Interviewer: The starting design is an antibody Fv against a DUF4902 domain-containing protein from Betaproteobacteria.

The target sequence is: MLHLELKENIEATFGAAHDVSVTLCRDAIEVSLPNGVALLVRIAERDEYAMHWRWGEAEMSIDTAPLHRGLGTYPNHLHTPDGRVLADPITEIGAQPWQNVRTLIERLLTQPLLGYESRFVYGTLEASQPQTSACANA

The starting design is: VH: EVQLVQSGAEVKKPGSSVKVSCKASGGSLKYSIVSWVRQAPGQGLEWMGGILIILGKANYAQKFQGRVTITADESTSTAYMELSSLRSEDTAVYYCARTDNTTQALDIWGQGTLVTVSS VL: NFMLTQPHSVSESPGKTVTISCTRSSGDIEDNAVYWYQQRPGSAPTTVIYRRTERPSGVPDRFSGSIDSSSNSASLTISGLKTEDEADYYCQSYDVMTNGLVFGGGTKLTVL

Predicted structure:
Amino acid sequence: MLHLELKENIEATFGAAHDVSVTLCRDAIEVSLPNGVALLVRIAERDEYAMHWRWGEAEMSIDTAPLHRGLGTYPNHLHTPDGRVLADPITEIGAQPWQNVRTLIERLLTQPLLGYESRFVYGTLEASQPQTSACANA
Amino acid sequence: EVQLVQSGAEVKKPGSSVKVSCKASGGSLKYSIVSWVRQAPGQGLEWMGGILIILGKANYAQKFQGRVTITADESTSTAYMELSSLRSEDTAVYYCARTDNTTQALDIWGQGTLVTVSS
Amino acid sequence: NFMLTQPHSVSESPGKTVTISCTRSSGDIEDNAVYWYQQRPGSAPTTVIYRRTERPSGVPDRFSGSIDSSSNSASLTISGLKTEDEADYYCQSYDVMTNGLVFGGGTKLTVL
């Protein structure tokens, strides 16, 4: 049960001491970070996954859909808040799922948008409602 | 209002190590990154590394990898930077600075710690 | 993995306007937020611009930031120059690939 193992690893590494919470969903996990990031992780295989997160009105994601052959990290890639598709700066395709998820969580705790620009006003910490309910699209 | 107070100036010999402290008062650093930035006399700002306080997880600029160690004590709201194998070119003012969670800027700076490396 | 290049020095008379450039060597200037810091002699830096164009509370509105995608640069503009603006100015951005901060080389502003 890959997502259950991820949940257990997140709780063992972060948990209540770090104000990180995890909800197990069908074929996904939802992770809430203390800075207001809402992260959804779905992993089918080591080379087939999607990681979506929201901070305020901004959304970002990393996925492995093989649509962007011109990128140095093909097939995995990053969707920015302003709709660009860039090389994936975080995950290594084929790596252990926990390695990729841990790296992403650690970066999001300090850089909710990985340093990329958002069209929303800076200083807005209160997250907007997700476009979908928790795990509804999991 | 959060303030960062650094340890006092130090005079060191080549080959030794220095450990500079950076203590927060008036607030928590729990969810913040504390960066260490140095400035040699007459030179610009140079990022050395930073630490996410809540995790105790540090990362370093490649130039300093292997010589710098950045740590934190969350219970005392204190970050530390230790630079080993000191050389005369390490003579600089060493600053700590907090990344603000909202703006992502280095919004609060310590007063700086002068480290002089001479024989 | 990129550098930020600033002019070494600029000068201008009180009451005039100066612009300090910050050019990114690789990747797009628009990819990452740009920050500006003022450092007076003997003092720690202070933030004057964050996230391209925003001013912290207490920074006068004569300080402004901008982005020019065609030259791959950010700029700090100071209008109505005062002698108190004489300082070193640094731009800073974030390199996501190295997870590190990148500072420009700094610009010494002289107000004559």

With each chain numbered sequentially, how does the antibody sit?

Designer: VH meets the target's helices around His18 and Leu109, while VH Lys30 and Tyr31 engage target Asp19. VL follows the target loop from Gln111 to Tyr122 and also reaches its Arg84, Pro89 and Arg107. All structures and binding effects here are model predictions, so experiments might show something different.

Interviewer: What does VL A33R do in the first round?

Designer: Predicted affinity decreases sharply. VL Ala33 lies against the target loop, its backbone hydrogen-bonding to Gly115 and Glu117 there. With arginine, the antibody has no reliable placement. A long, positively charged side chain may be hard to accommodate so close to the target's backbone. The starting design remains the template, the best so far, on which each round builds.

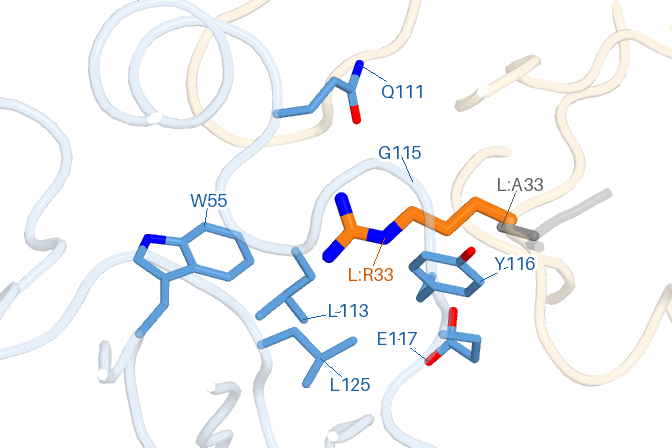
VL A33R near target Gly115 and Glu117, with the old side chain gray, the new one orange and target residues blue. Throughout, dashed lines are the polar contacts of just the one model drawn; a bond that most other predictions lack is treated as absent in the text.

Interviewer: And VH T102R + VL Y94K?

Designer: Predicted affinity is about the same, so the template stays. VH Arg102 only grazes target Leu125, where threonine rests. VL Lys94 trades tyrosine's hydrogen bond to target Arg107 for one to target Gln111, which may compensate.

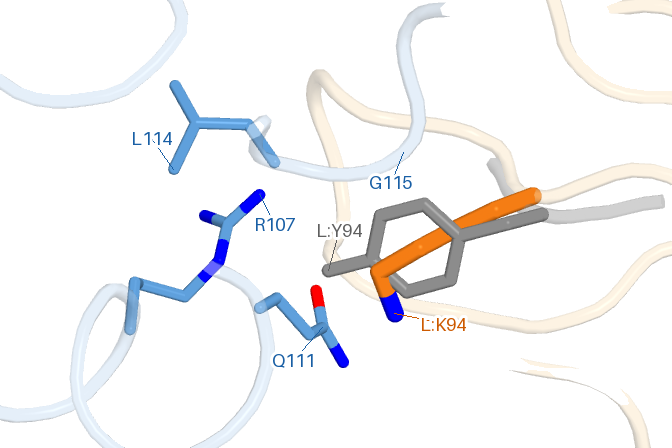
VL Y94K with target Arg107, Gln111, Leu114 and Gly115.

Interviewer: What about VL A33I + Y50F + N99Q?

Designer: This is predicted to improve binding and becomes the template. VL Ile33 keeps the backbone bond to target Gly115 and adds packing against it and target Glu117. VL Phe50 loses tyrosine's contact with target Tyr122, while VL Gln99 preserves the bond to target Arg107. The added packing may help, but no substitution is isolated.

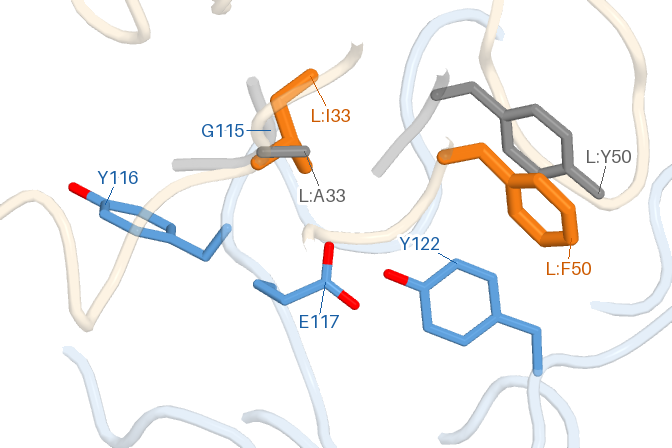
VL A33I + Y50F with target Gly115, Glu117 and Tyr122.

Interviewer: How does VH T102R + VL D28S + VL R52S fare?

Designer: It is expected to be a much weaker binder and is dropped. In the template, VL Asp28 forms a salt bridge with target Arg84, VL Arg52 leans on target Glu117, and VH Thr102 makes only glancing contacts. The variant's position is uncertain, so the cause stays open.

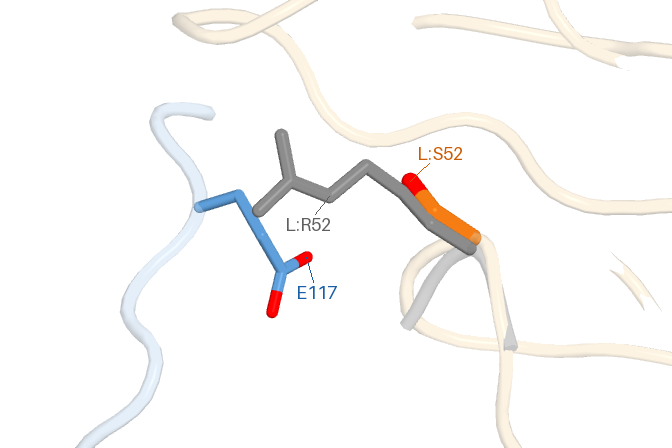
VL R52S beside target Glu117, overlaid on the template's pose.

Interviewer: And VH Y31F + VL R51L?

Designer: Predicted affinity is far lower, and neither is kept. Phenylalanine lacks the hydroxyl of VH Tyr31, a hydrogen-bond partner of target Asp19. Leucine cannot reproduce VL Arg51's salt bridge to target Glu117 or its bonds to the target backbone at Ser118 and Phe120. Either loss could explain why no dependable complex emerges.

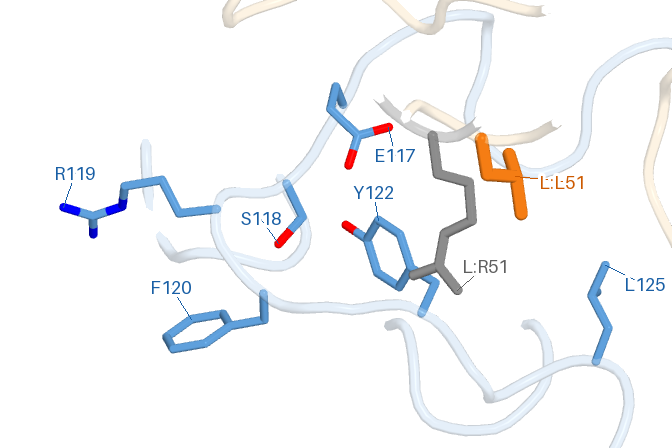
VL R51L with target Glu117, Ser118, Phe120 and Tyr122.

Interviewer: What comes of VH Y31I + VH L55K + VL E30R?

Designer: The set is predicted to impair binding severely, so the template holds. It removes VH Tyr31 from target Asp19 and Pro34, puts a charge where VH Leu55 meets target Phe14 and His18, and brings VL Arg30 near the like-charged target Arg84. Each is a plausible penalty, though the modelled arrangement is too uncertain to tell.

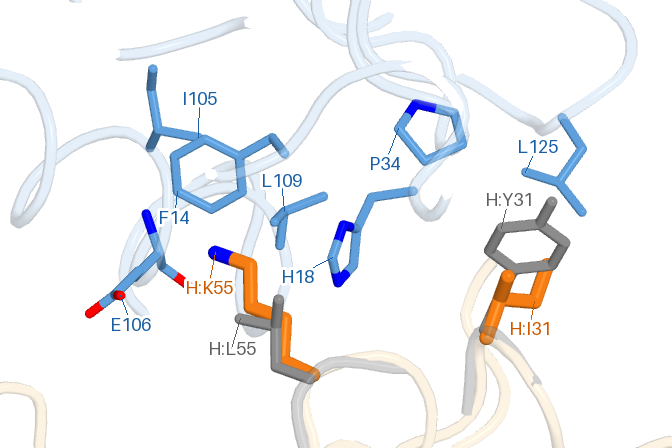
VH L55K + Y31I overlaid on the template's pose, near target Phe14, His18 and Pro34.

Interviewer: How about VH N101L + VL M97F?

Designer: Predicted affinity increases, and both enter the template. VH Asn101 only brushes target Trp55 and Leu125, whereas leucine settles against that Leu125. VL Phe97 covers target Pro89, as methionine does. Better nonpolar matching is a likely reason, at either site or both.

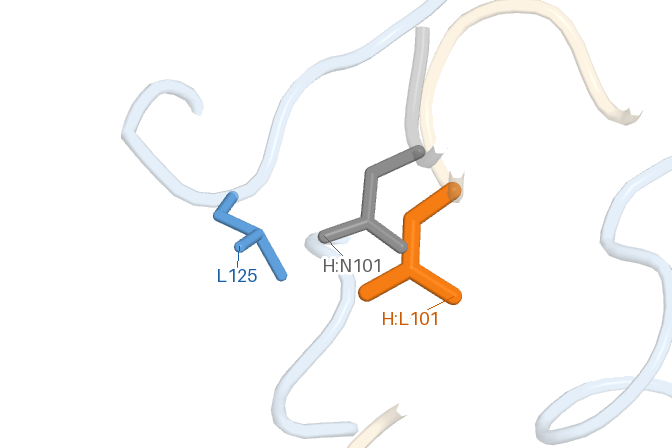
VH N101L beside target Leu125.

Interviewer: And VL R51Y + R52M + Y94S?

Designer: Predicted affinity decreases steeply, and the set is discarded. It removes VL Arg51's polar network, replaces VL Arg52 beside target Glu117, and takes VL Tyr94's ring away from target Gln111, Leu114 and Gly115. No convincing fit remains, perhaps because so much of the grip on that loop goes at once.

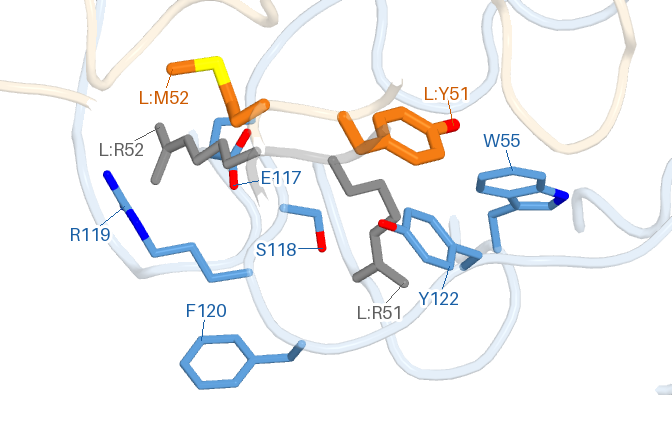
VL R51Y + R52M with target Glu117, Ser118, Phe120 and Tyr122.

Interviewer: What does VH L52S + VL I33A + VL Q99N give?

Designer: It is expected to be a stronger binder and takes over as template. VH Ser52 gives up leucine's contact with target Leu109. VL Ala33 and Asn99, both starting residues, keep the bonds to target Gly115 and Arg107, though isoleucine's packing goes. These local changes don't explain the gain. The interface may settle differently, since VH Tyr31, Ile33 and Leu101 now reach target Leu125, Gln111 and Pro112, respectively.

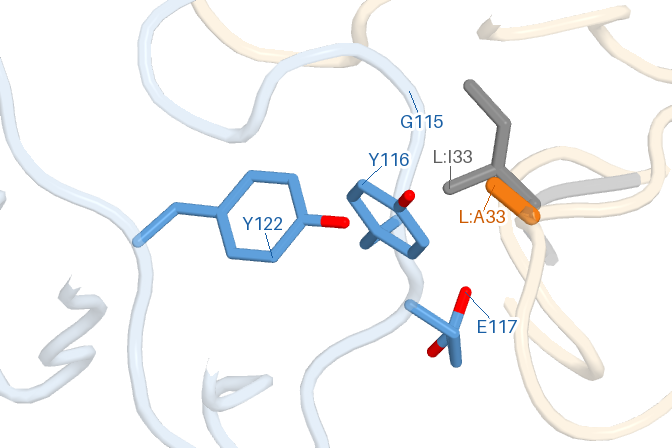
VL I33A with target Gly115, Tyr116 and Glu117.

Interviewer: And VL D28N + A33F + Y94F?

Designer: Predicted affinity hardly moves, and the template is unchanged. VL Asn28 loses the salt bridge to target Arg84. VL Phe33 exchanges the backbone bond for packing along target Gly115 to Glu117, and VL Phe94 adds contact with target Gln111. Since a ring fits at VL position 33, bulk alone seems unlikely to explain arginine's result there.

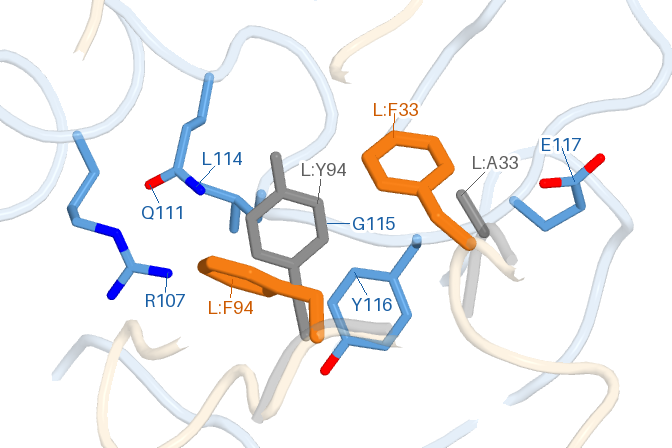
VL Y94F + A33F with target Gln111, Gly115, Tyr116 and Glu117.

Interviewer: What happens with VL D31E + N32I + R52D?

Designer: Predicted affinity stays level, so none is carried forward. VL Glu31 holds target Arg84 by a backbone hydrogen bond instead of a salt bridge, and VL Asp52 leaves target Glu117. VL Ile32 swaps a bond to target Gly115 for contact with target Tyr116, possibly offsetting those losses.

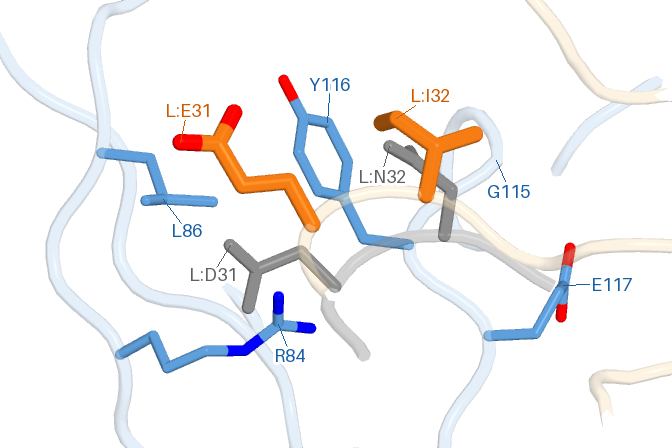
VL D31E + N32I with target Arg84, Leu86, Gly115 and Tyr116.

Interviewer: And VH I54Q + Q104H?

Designer: Predicted affinity is lower, and the template stands. VH Gln54 adds hydrogen bonds to the existing contact with target His18, but VH His104 loses glutamine's bond to the backbone of target Thr110. New polar bonds may not repay the cost of shedding water, although either substitution could be responsible.

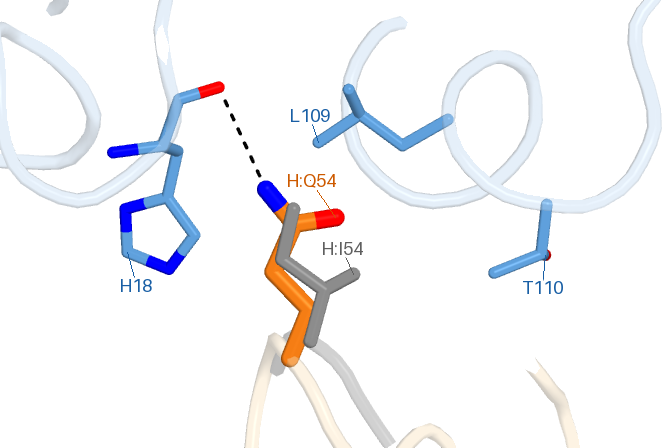
VH I54Q with target His18, Leu109 and Thr110.

Interviewer: How does VH I33V + VH T102F + VL N99D compare?

Designer: It is expected to bind about equally well and is not adopted. VH Phe102 lies against target Trp55, Thr124 and Leu125, where threonine makes little contact, and VL Asp99 turns a hydrogen bond with target Arg107 into a salt bridge. However, VH Val33 loses target Gln111 and VH Leu101 loses target Leu125, so the effects may cancel.

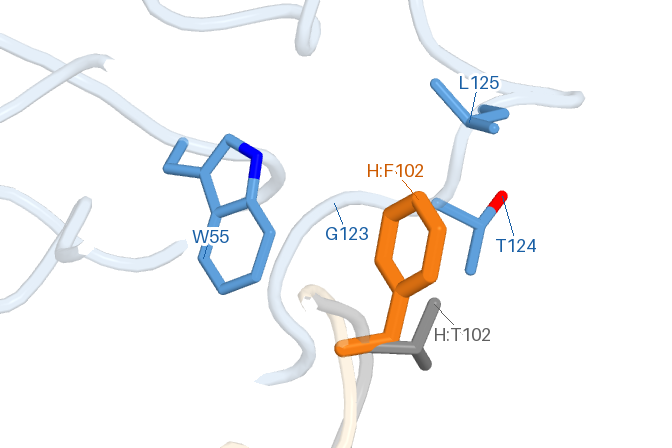
VH T102F with target Trp55, Thr124 and Leu125.

Interviewer: What about VH I54Y + VL R52S + VL Y94F?

Designer: This is predicted to impair binding greatly and is set aside. VH Tyr54 gains a hydrogen bond to target His18 and reaches target Leu109, but VL Ser52 lets go of target Glu117, and VL Phe94 shifts from target Gly115 to Gln111. VH Tyr31 and Leu101 also lose target Leu125. The larger VH residue might displace its neighbours, but this round cannot isolate that.

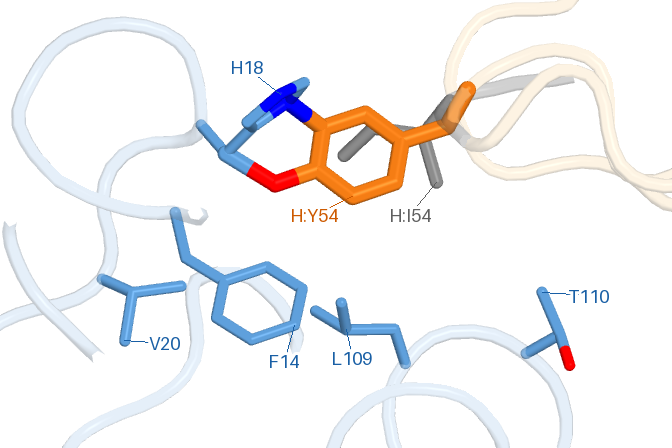
VH I54Y with target Phe14, His18 and Leu109.

Interviewer: And VH Y31A + VL R52E?

Designer: Predicted affinity is much lower, so both are left behind. VH Ala31 cannot reach target Pro34 and Leu125 as tyrosine does, and VH Lys30 loses its salt bridge to target Asp19. VL Glu52 moves from target Glu117 to Ser118, perhaps through charge repulsion.

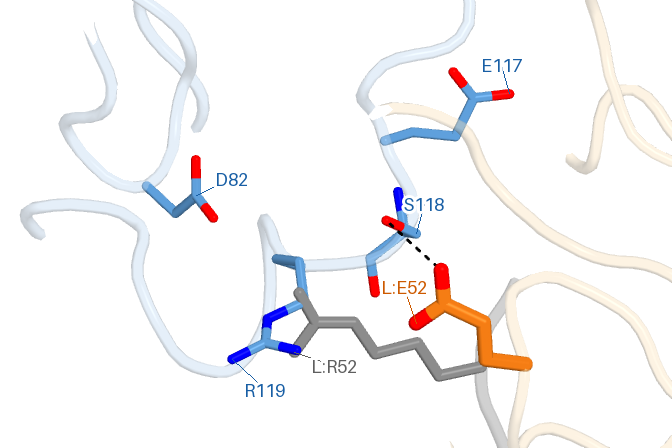
VL R52E with target Glu117, Ser118 and Arg119.

Interviewer: What does VL N32Y do?

Designer: Predicted affinity is higher, making this the template. VL Asn32's hydrogen bond to the backbone of target Gly115 gives way to a ring resting against target Tyr116. This substitution stands alone and earns the credit, probably because aromatic packing is worth more here than the polar bond.

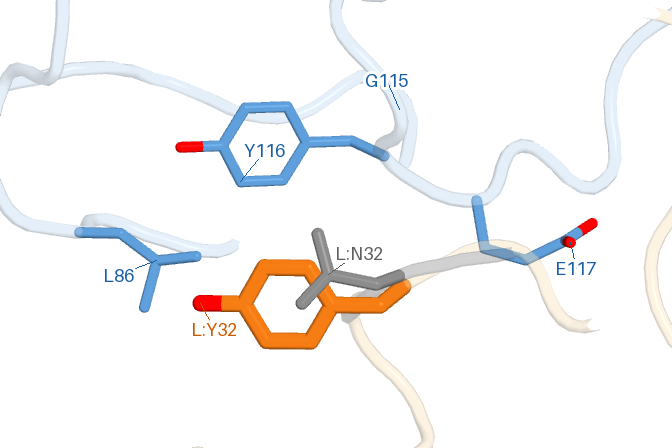
VL N32Y with target Leu86, Gly115 and Tyr116.

Interviewer: And VH Q104N + VL D31G + VL R52S?

Designer: Predicted affinity is essentially unchanged, and the template is retained. VL Gly31 loses aspartate's contacts with target Arg84 and Leu86 but keeps the backbone bond to target Glu117. New hydrogen bonds may compensate: VH Asn104 bonds to target Gln111 and Leu114, and VL Ser52 bonds to the target Glu117 that arginine leans on.

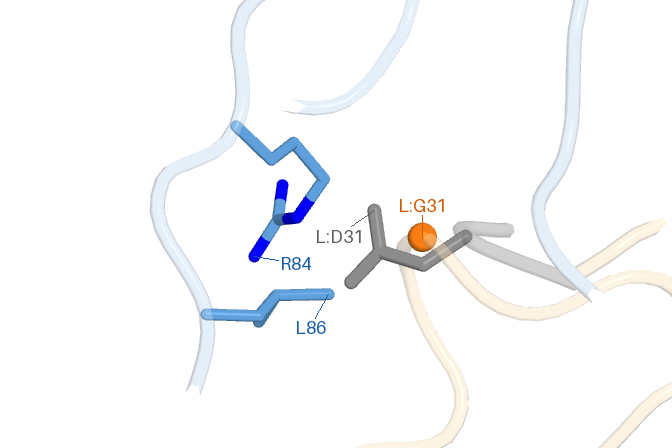
VL D31G with target Arg84 and Leu86.

Interviewer: Which design is best overall?

Designer: The template that gains VL N32Y, with predicted affinity far higher than the start's. Altogether it carries VH L52S + N101L and VL N32Y + Y50F + M97F, and its interface is modelled with confidence.

Its sequence is: VH: EVQLVQSGAEVKKPGSSVKVSCKASGGSLKYSIVSWVRQAPGQGLEWMGGISIILGKANYAQKFQGRVTITADESTSTAYMELSSLRSEDTAVYYCARTDLTTQALDIWGQGTLVTVSS VL: NFMLTQPHSVSESPGKTVTISCTRSSGDIEDYAVYWYQQRPGSAPTTVIFRRTERPSGVPDRFSGSIDSSSNSASLTISGLKTEDEADYYCQSYDVFTNGLVFGGGTKLTVL

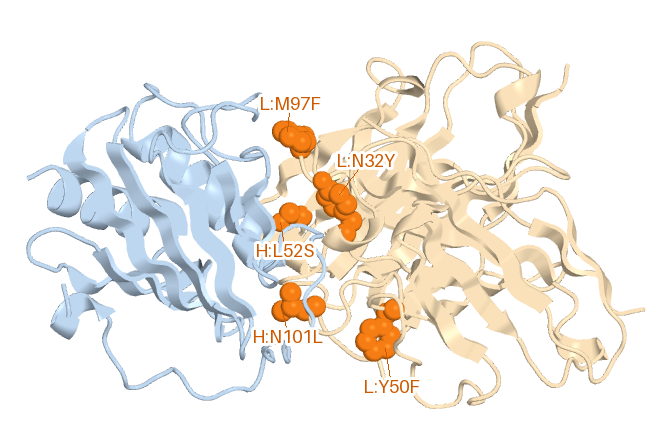
The final complex, with the target pale blue, the binder pale orange and side chains that differ from the start as orange spheres.

Interviewer: What does this target want from a binder?

Designer: The predictions favor a close fit along the target loop: tyrosine at VL 32 against target Tyr116, an uncharged VL 33 beside target Gly115, and VL Arg51 bonding to the target backbone. They also favor nonpolar side chains at VH 101 and VL 97, facing target Leu125 and Pro89, and VH Tyr31 by target Asp19 and Pro34. Acidic VL residues at 28, 30 and 31 suit target Arg84, though their salt bridges appear exchangeable for other contacts.

The clearest thing to avoid is arginine at VL 33. Every variant replacing VH Tyr31, VH Ile54 or VL Arg51 also has lower predicted affinity. Those substitutions always come with others, so their individual costs are uncertain, but the predictions favor leaving these residues in place.